The target, the toxin Tse2 from Pseudomonas aeruginosa: MSYDYEKTSLTLYRAVFKANYDGDVGRYLHPDKELAEAAEVAPLLHPTFDSPNTPGVPARAPDIVAGRDGLYAPDTGGTSVFDRAGVLRRADGDFVIPDGTDIPPDLKVKQDSYNKRLQATHYTIMPAKPMYREVLMGQLDNFVRNAIRRQWEKARGL

The starting design, a 74-residue minibinder: MTQEEMRQATLRYYSRELKEVARERGLSEEEQEELAEMLKDDFLSFGYGGMELLDDIMDNPDDYIDDFLEERAQ

The two are predicted to dock like this:
């Protein structure tokens, strides 16, 4: 079986906290044609790679960790998305990954658990095979571009 | 310390902080323990994403406690 040609089978939502980014990422809540054609995108799907320094609390676990070889492998963490918008109450909005979005072949989307209280299923975007951080970041940016293009396709009825 | 050990240490810390806020609001010891269980259940349902959940909750723990009390009253 080959997973190189997989597409999302449902619409997924990535919580956006504008304060986490240097630029105005509000455009990504309602992407336009310029974003659909952009070579560079905001790092909306990047996990936390390093432990944040939070005074007075234990070191926060990064969202994904590398092995001793410096490679990020499947099932070592990843980026949170949900099958429902608005799950994280403090988010400024959600970046939408529509159903039918091409999943970069080196990434996979793993279904986690349904949360009855939040009425949402959590999914983790993660490496499909071991890769260096910079490669993972690039593939996650590709996923953002694919999602924006798919949003544009759906708005046009394609 | 492993990623999982760090995750569990953070969960224990925020569970303690959340219970302290609940105690200050007058919740009973039983309610405090039930609240901690709700936090743990939510954390586990997020797989690797539990850290984002903890960050979201602890930004305004009173809202989380309000949700808990509403659900408990049903």
């Amino acid at each position: 079986m080959s997973y190189d040609y997989e597409k999302t089978s449902l619409t997924l939502y990535r919580a956006v906290f504008k304060a986490n980014y240097d630029g105005d990422v509000g455009r990504y809540l309602h992407p336009d044609k310029e974003l659909a054609e952009a070579a560079e995108v905001a790092p909306l799907l990047h996990p936390t790679f390093d432990s944040p320094n939070t005074p007075g609390v234990p070191a926060r676990a990064p969202d994904i960790v590398a092995g001793r070889d410096g490679l990020y492998a499947p099932d070592t963490g990843g980026t949170s998305v949900f099958d429902r918008a608005g799950v994280l109450r403090r988010a400024d909005g959600d970046f939408v990954i529509p159903d039918g979005t091409d999943i970069p072949p080196d990434l996979k989307v793993k279904q986690d658990s349904y949360n009855k209280r939040l009425q949402a299923t959590h999914y983790t975007i993660m490496p499909a095979k071991p890769m260096y951080r910079e490669v993972l970041m690039g593939q996650l940016d590709n996923f953002v571009r694919n999602a924006i293009r798919r949003q544009w396709e759906k708005a046009r009825g394609l | 310390m492993t990623q999982e050990e760090m995750r569990q240490a953070t969960l224990r810390y925020y569970s303690r902080e959340l219970k302290e806020v609940a105690r200050e609001r007058g919740l009973s010891e039983e309610e405090q323990e039930e609240l901690a269980e709700m936090l743990k259940d939510d954390f586990l349902s997020f797989g690797y994403g539990g850290m984002e959940l903890l960050d979201d909750i602890m930004d305004n723990p009173d809202d989380y406690i309000d949700d808990f009390l509403e659900e408990r009253a049903q």

The site consisted mostly of loops, with several exposed arginines. The binder's first helix lay along the target loop from Val57 to Val65, and its second met target Phe82, Asn115, Arg117 and His122. Acidic residues on its third and fourth helices faced target Arg14, Arg60, Arg89 and Arg90. All structures and outcomes described here came from computation, and none was measured experimentally.

## Step 1: Asp42Glu

Asp42, in the binder's second helix, formed a hydrogen bond with target Asn115 and a salt bridge with Arg117. Lengthening it to glutamate left the ranking about the same, and the starting design remained the baseline. Glutamate kept both interactions, suggesting that either acid could reach these partners.

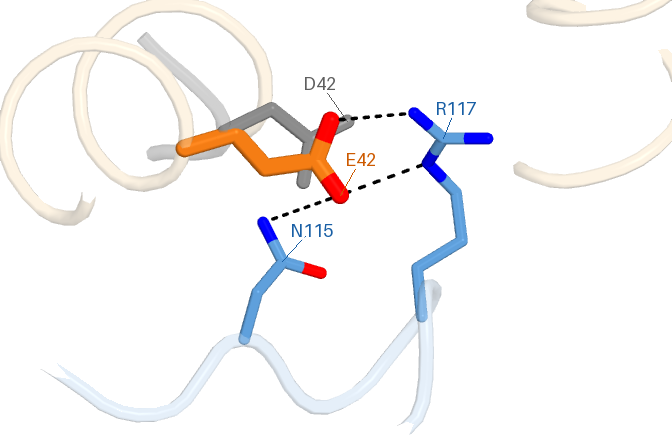
Asp42Glu beside target Asn115 and Arg117, with the old side chain in gray, the new one in orange and target residues in blue. Dashes in these pictures mark polar contacts in a single prediction; a bond that most other predictions lack is treated as absent in the text.

## Step 2: Thr10Asn

In the first helix, binder Thr10 only grazed target Ala59, Arg60 and Ala61. The asparagine variant was predicted to strengthen binding and became the baseline. Asn10 formed hydrogen bonds to the target backbone at Pro58, Ala59 and Ala61. Its amide probably reached exposed peptide groups that the shorter, branched threonine could not, turning mere proximity into specific recognition.

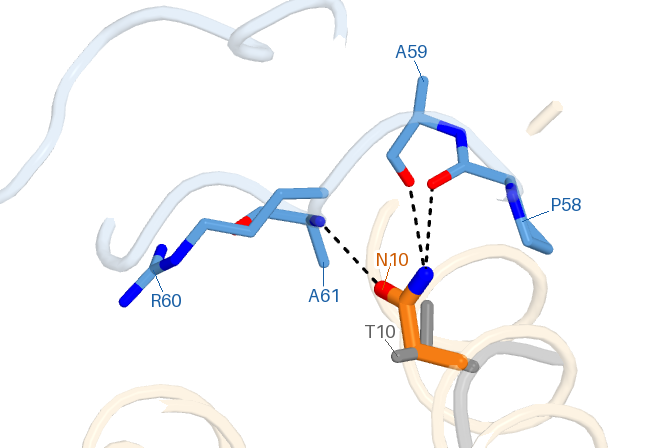
Thr10Asn against the target loop from Pro58 to Ala61.

## Step 3: Phe46Met + Tyr48Lys

Binder Phe46, in the second helix, rested against target Phe82, Leu88, Leu118 and His122. Tyr48, in the following loop, lay over target Asp75 to Gly77 and bonded to the Asp75 backbone. Together the mutations gave a slight predicted gain and were carried forward. Met46 stayed against target Phe82 and His122, Lys48 lay along Thr76 and Gly77, and binder Leu53 gained contact with target Leu118. More flexible side chains may have let their neighbors settle, but neither mutation was tested alone.

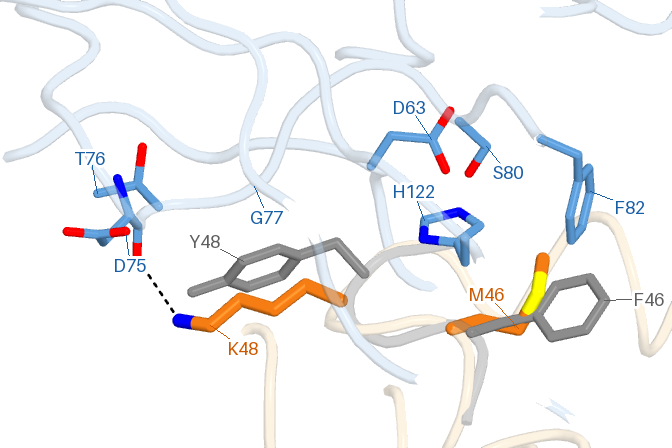
Phe46Met + Tyr48Lys near target Asp75, Thr76, Gly77, Phe82 and His122.

## Step 4: Gln3Arg + Ile57Val

Gln3, early in the binder's first helix, bonded to the backbone of target Pro62 and touched Val65, while binder Ile57 had no lasting target contact. The pair ranked level with the baseline and was not kept. Arg3 added a hydrogen bond to the backbone of target Asp63, perhaps offset by packing lost elsewhere.

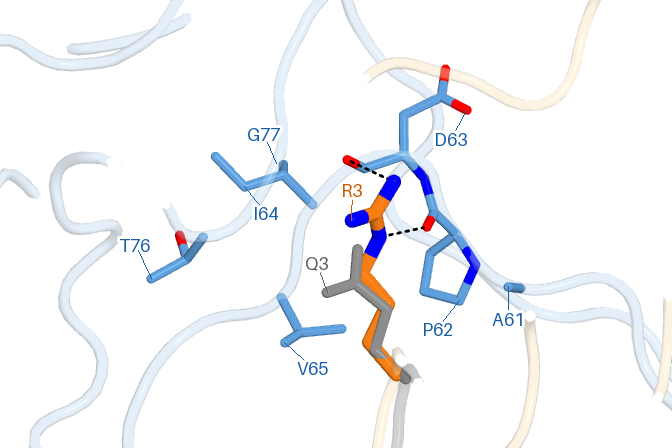
Gln3Arg beside target Pro62, Asp63 and Val65.

## Step 5: Asp63Glu

The binder's own Asp63, in the fourth helix, formed a salt bridge with target Arg90. Predicted binding hardly changed with glutamate, so the baseline stood. The longer acid paired with target Arg89 instead, apparently an even exchange.

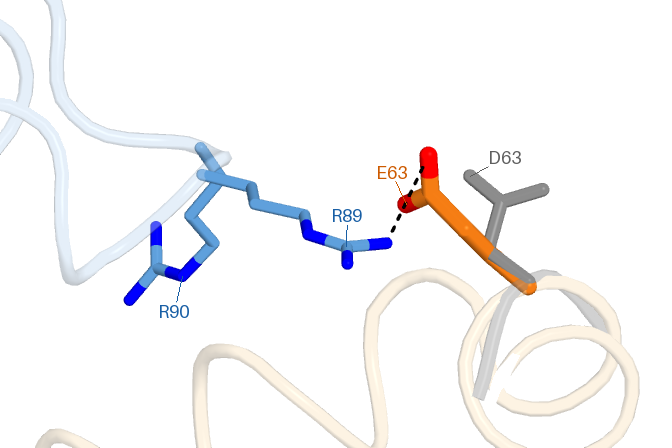
Binder Asp63Glu near target Arg89 and Arg90.

## Step 6: Gly49Ser

Binder Gly49, in the loop after the second helix, made only glancing contact with target Ser80. Serine brought neither a predicted gain nor a loss and was left behind. It formed a hydrogen bond to the backbone of target Gly78, which may only have repaid the cost of taking a hydroxyl out of water.

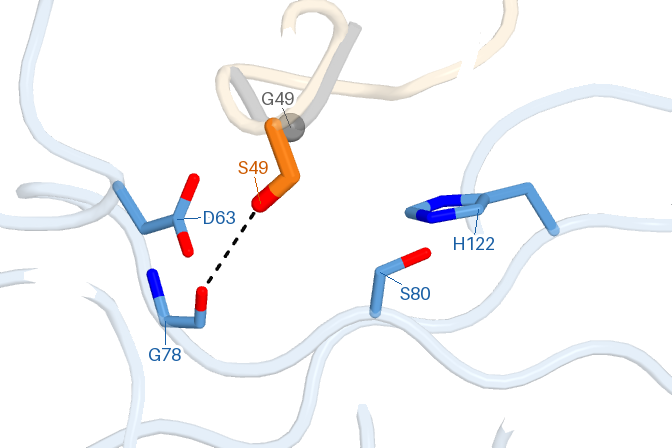
Gly49Ser near target Gly78 and Ser80.

## Step 7: Gln3Trp + Ser45His + Gly49Phe + Asp56Phe

Binder Gln3 met target Pro62 and Val65, Ser45 bonded to target Asn115, and Gly49 lay near target Ser80. Asp56, in the third helix, bonded to the backbone of target Arg89 and Arg90. Introducing rings at all these positions caused a large predicted loss, and the set was discarded. Trp3 kept the glutamine's partners, His45 lost the Asn115 bond, Phe49 pressed against target Thr76, Gly77 and Thr124, and Phe56 gave up the backbone bonds. Lost polar pairing and crowding were both plausible causes, though no single mutation could be blamed.

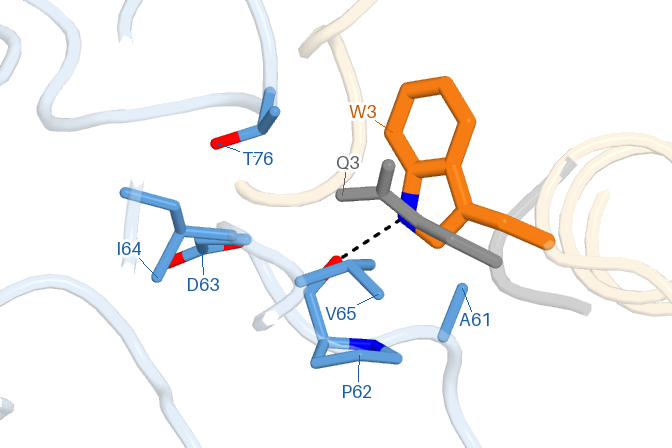
Gln3Trp against the target loop from Ala61 to Val65.

## Step 8: Met38Leu + Asp59Trp

Binder Met38, in the second helix, touched target Arg117, and Asp59, in the third, formed a salt bridge with target Arg90. The variant was equivalent by the score and was not adopted. Leu38 and Trp59 each stayed against the same arginine. Contact with the indole ring may have compensated for the lost charge pair.

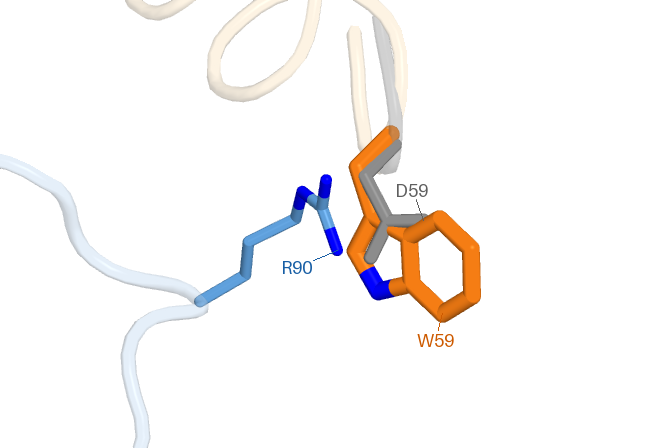
Asp59Trp beside target Arg90.

## Step 9: Gln3Arg + Glu37Gln + Asp55Glu + Asp63Glu

Binder Gln3 still met target Pro62 and Val65, and Glu37 had no regular partner on the target. Binder Asp55 and Asp63 paired with target Arg60 and Arg90, respectively. The combination ranked slightly better and became the baseline. Arg3 bonded to the target backbone at Pro62, Asp63 and Thr76, Glu55 bridged target Arg60 and Arg90, and Glu63 turned to target Arg89. Greater reach may have helped, but the credit could not be assigned, and both Gln3Arg and Asp63Glu had appeared in earlier neutral steps.

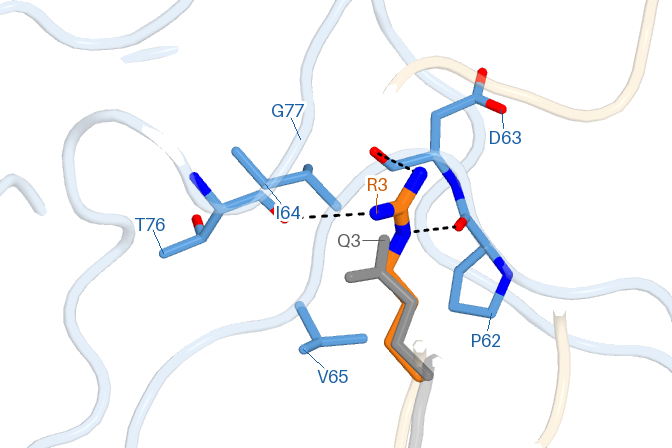
Gln3Arg among target Pro62, Asp63, Ile64, Val65 and Thr76.

## Step 10: Ala73Ser

Ala73, near the binder's C-terminus, lay away from the target. Serine left the ranking essentially unchanged and was not retained. It made no target contact either, which probably explained the result.

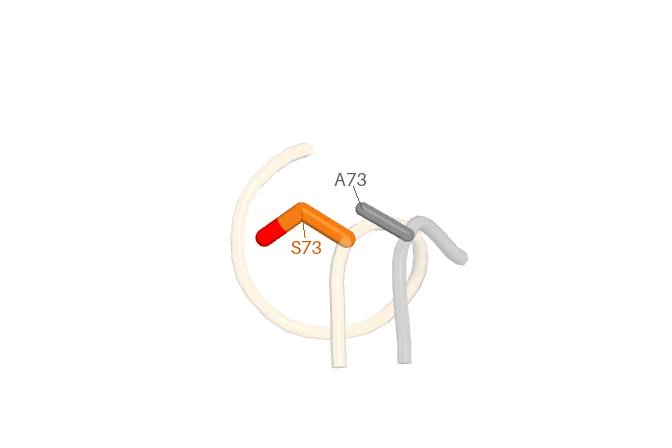
Ala73Ser, with no target residue close enough to be shown.

## Step 11: Met6Val + Ser45Arg

Binder Met6, in the first helix, covered target Ala59, Ala61 and Pro62, while Ser45 bonded to target Asn115. Predicted binding was about as strong after the mutations, and the baseline held. Val6 reached only Ala61, and Arg45 traded the Asn115 bond for a main-chain bond with target Ser113. These losses and gains may have balanced.

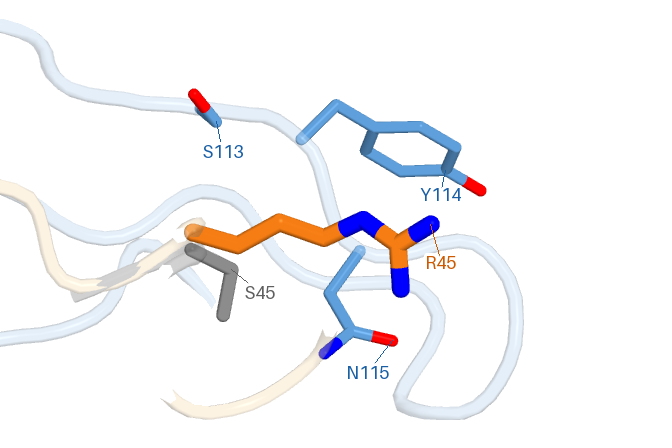
Ser45Arg alongside target Ser113, Tyr114 and Asn115.

## Step 12: Glu52Tyr + Tyr64Glu

Glu52, in the binder's third helix, formed a salt bridge with target Arg14, although it also sat near the like-charged target Asp63. Binder Tyr64 leaned on target Arg117. The double mutant was inferior by the score and was dropped. Tyr52 touched target Arg60 and Leu88, and Glu64 paired with target Arg89. The new contacts and the relief of repulsion apparently did not make up for the interactions surrendered, though either mutation could have been responsible.

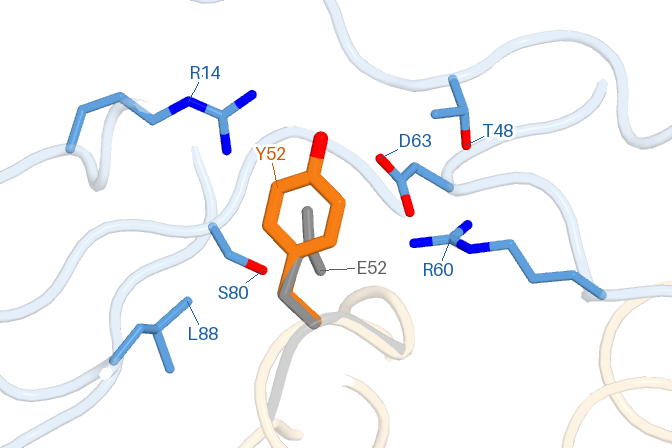
Glu52Tyr among target Arg14, Arg60, Asp63 and Leu88.

## Step 13: Arg7Lys + Met46Trp

Binder Arg7 touched target Ala61, and Met46 sat against target Phe82 and His122. This pair was predicted to weaken binding, leaving the baseline in place. Lys7 kept its contact, and Trp46 spread onto target Val87, Asn115 and Leu118. However, the main-chain bond to target His122 disappeared, as did the bond from binder Asn10 to target Ala61. The bulky indole may have shifted the binder, gaining surface at the expense of hydrogen bonds.

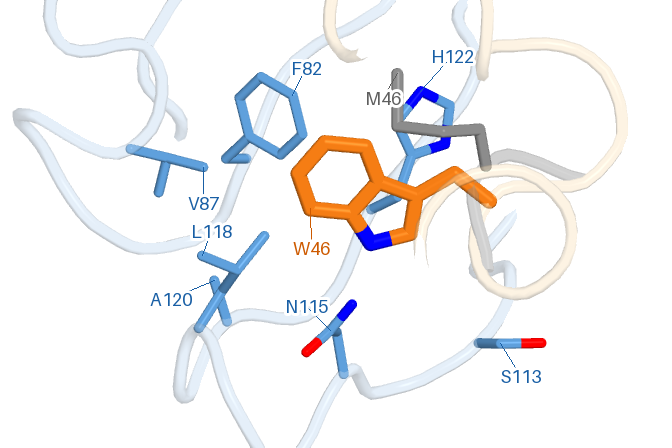
Met46Trp among target Phe82, Val87, Asn115, Leu118 and His122.

## Step 14: Met6Glu + Asn10Gln + Asp42Glu + Lys48His

Binder Met6 and Asn10 held the target loop around Ala59 and Ala61, Asp42 engaged target Asn115 and Arg117, and Lys48 now bonded to the backbone of target Asp75. The variant ranked worse and was set aside. Glu42 and His48 preserved the earlier interactions. Glu6 bonded to target Ser51 but covered less of the loop, and Gln10 bonded to Pro58 in place of Ala61. The first-helix mutations therefore seemed the likelier cause, although neither was isolated.

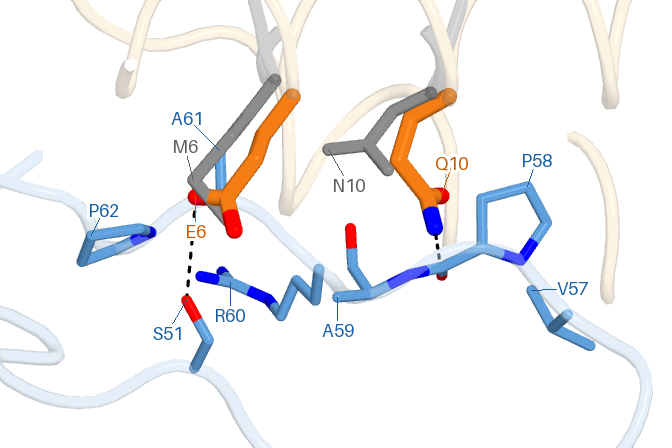
Met6Glu + Asn10Gln near target Ser51 and the loop from Val57 to Pro62.

## Step 15: Met6Leu + Gln8Phe + Glu55Asp + Asp67Glu

Binder Met6 covered target Ala59, Ala61 and Pro62, while Gln8 made no sustained contact. Binder Glu55 paired with target Arg60 and Arg90, and Asp67 with target Arg89. The mutations made no appreciable difference to the ranking and were not carried forward. Leu6 still touched both alanines, and Phe8 stayed out of the interface. Asp55 lost target Arg90 while Glu67 added target Arg117, possibly a compensating exchange.

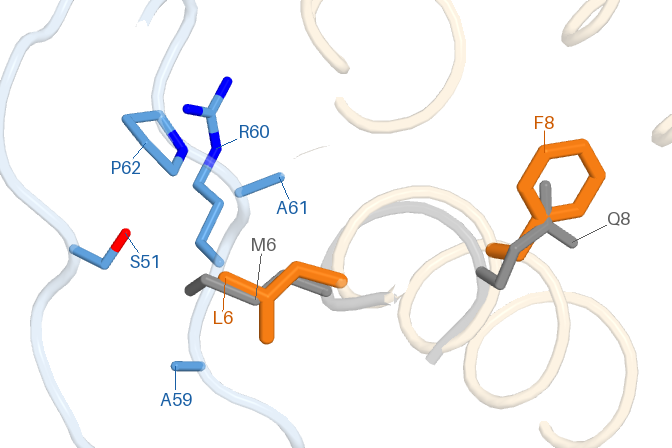
Met6Leu + Gln8Phe, shown with target Ala59, Arg60, Ala61 and Pro62.

## The final design

The best design came from step 9 and ranked far better than the start. It carried Gln3Arg + Thr10Asn + Glu37Gln + Phe46Met + Tyr48Lys + Asp55Glu + Asp63Glu, and its interface was predicted with confidence.

Its sequence: MTREEMRQANLRYYSRELKEVARERGLSEEEQEELAQMLKDDFLSMGKGGMELLEDIMDNPDEYIDDFLEERAQ

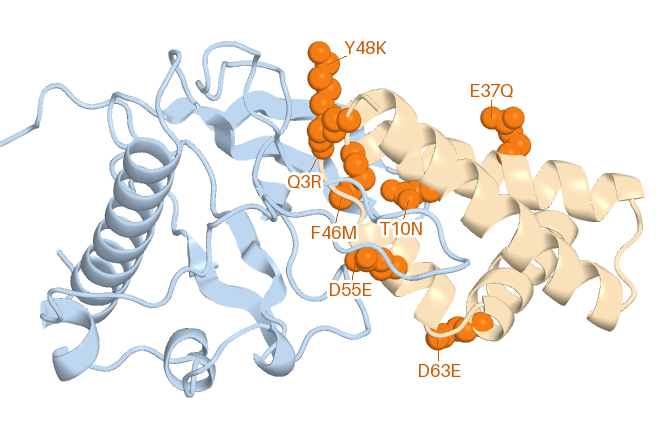
The final complex, with the target in pale blue, the binder in pale orange and side chains that differ from the start as orange spheres.

The predictions favored a binder that recognized the exposed backbone of the target's Pro58 to Val65 loop. Asparagine at binder position 10 had the clearest support, as the only mutation to give a predicted gain alone. Nearby, a nonpolar side chain suited position 6, and arginine at position 3 extended the backbone bonding, with less certain benefit. At position 46, methionine fitted against target Phe82 and His122, favored together with lysine at 48.

Acidic binder residues at 42, 52, 55, 63 and 67 complemented the target's arginines, and aspartate and glutamate were largely interchangeable where compared. Binder Asp56 held the backbone of target Arg89 and Arg90. The changes to avoid, all seen only in combinations, were aromatic replacements of the acids at 52 and 56, bulky rings at 49, tryptophan at 46, glutamate at 6 or 64, and glutamine at 10. Added contact alone was often not enough, and the predictions favored side chains that fitted while sparing the polar interactions around them.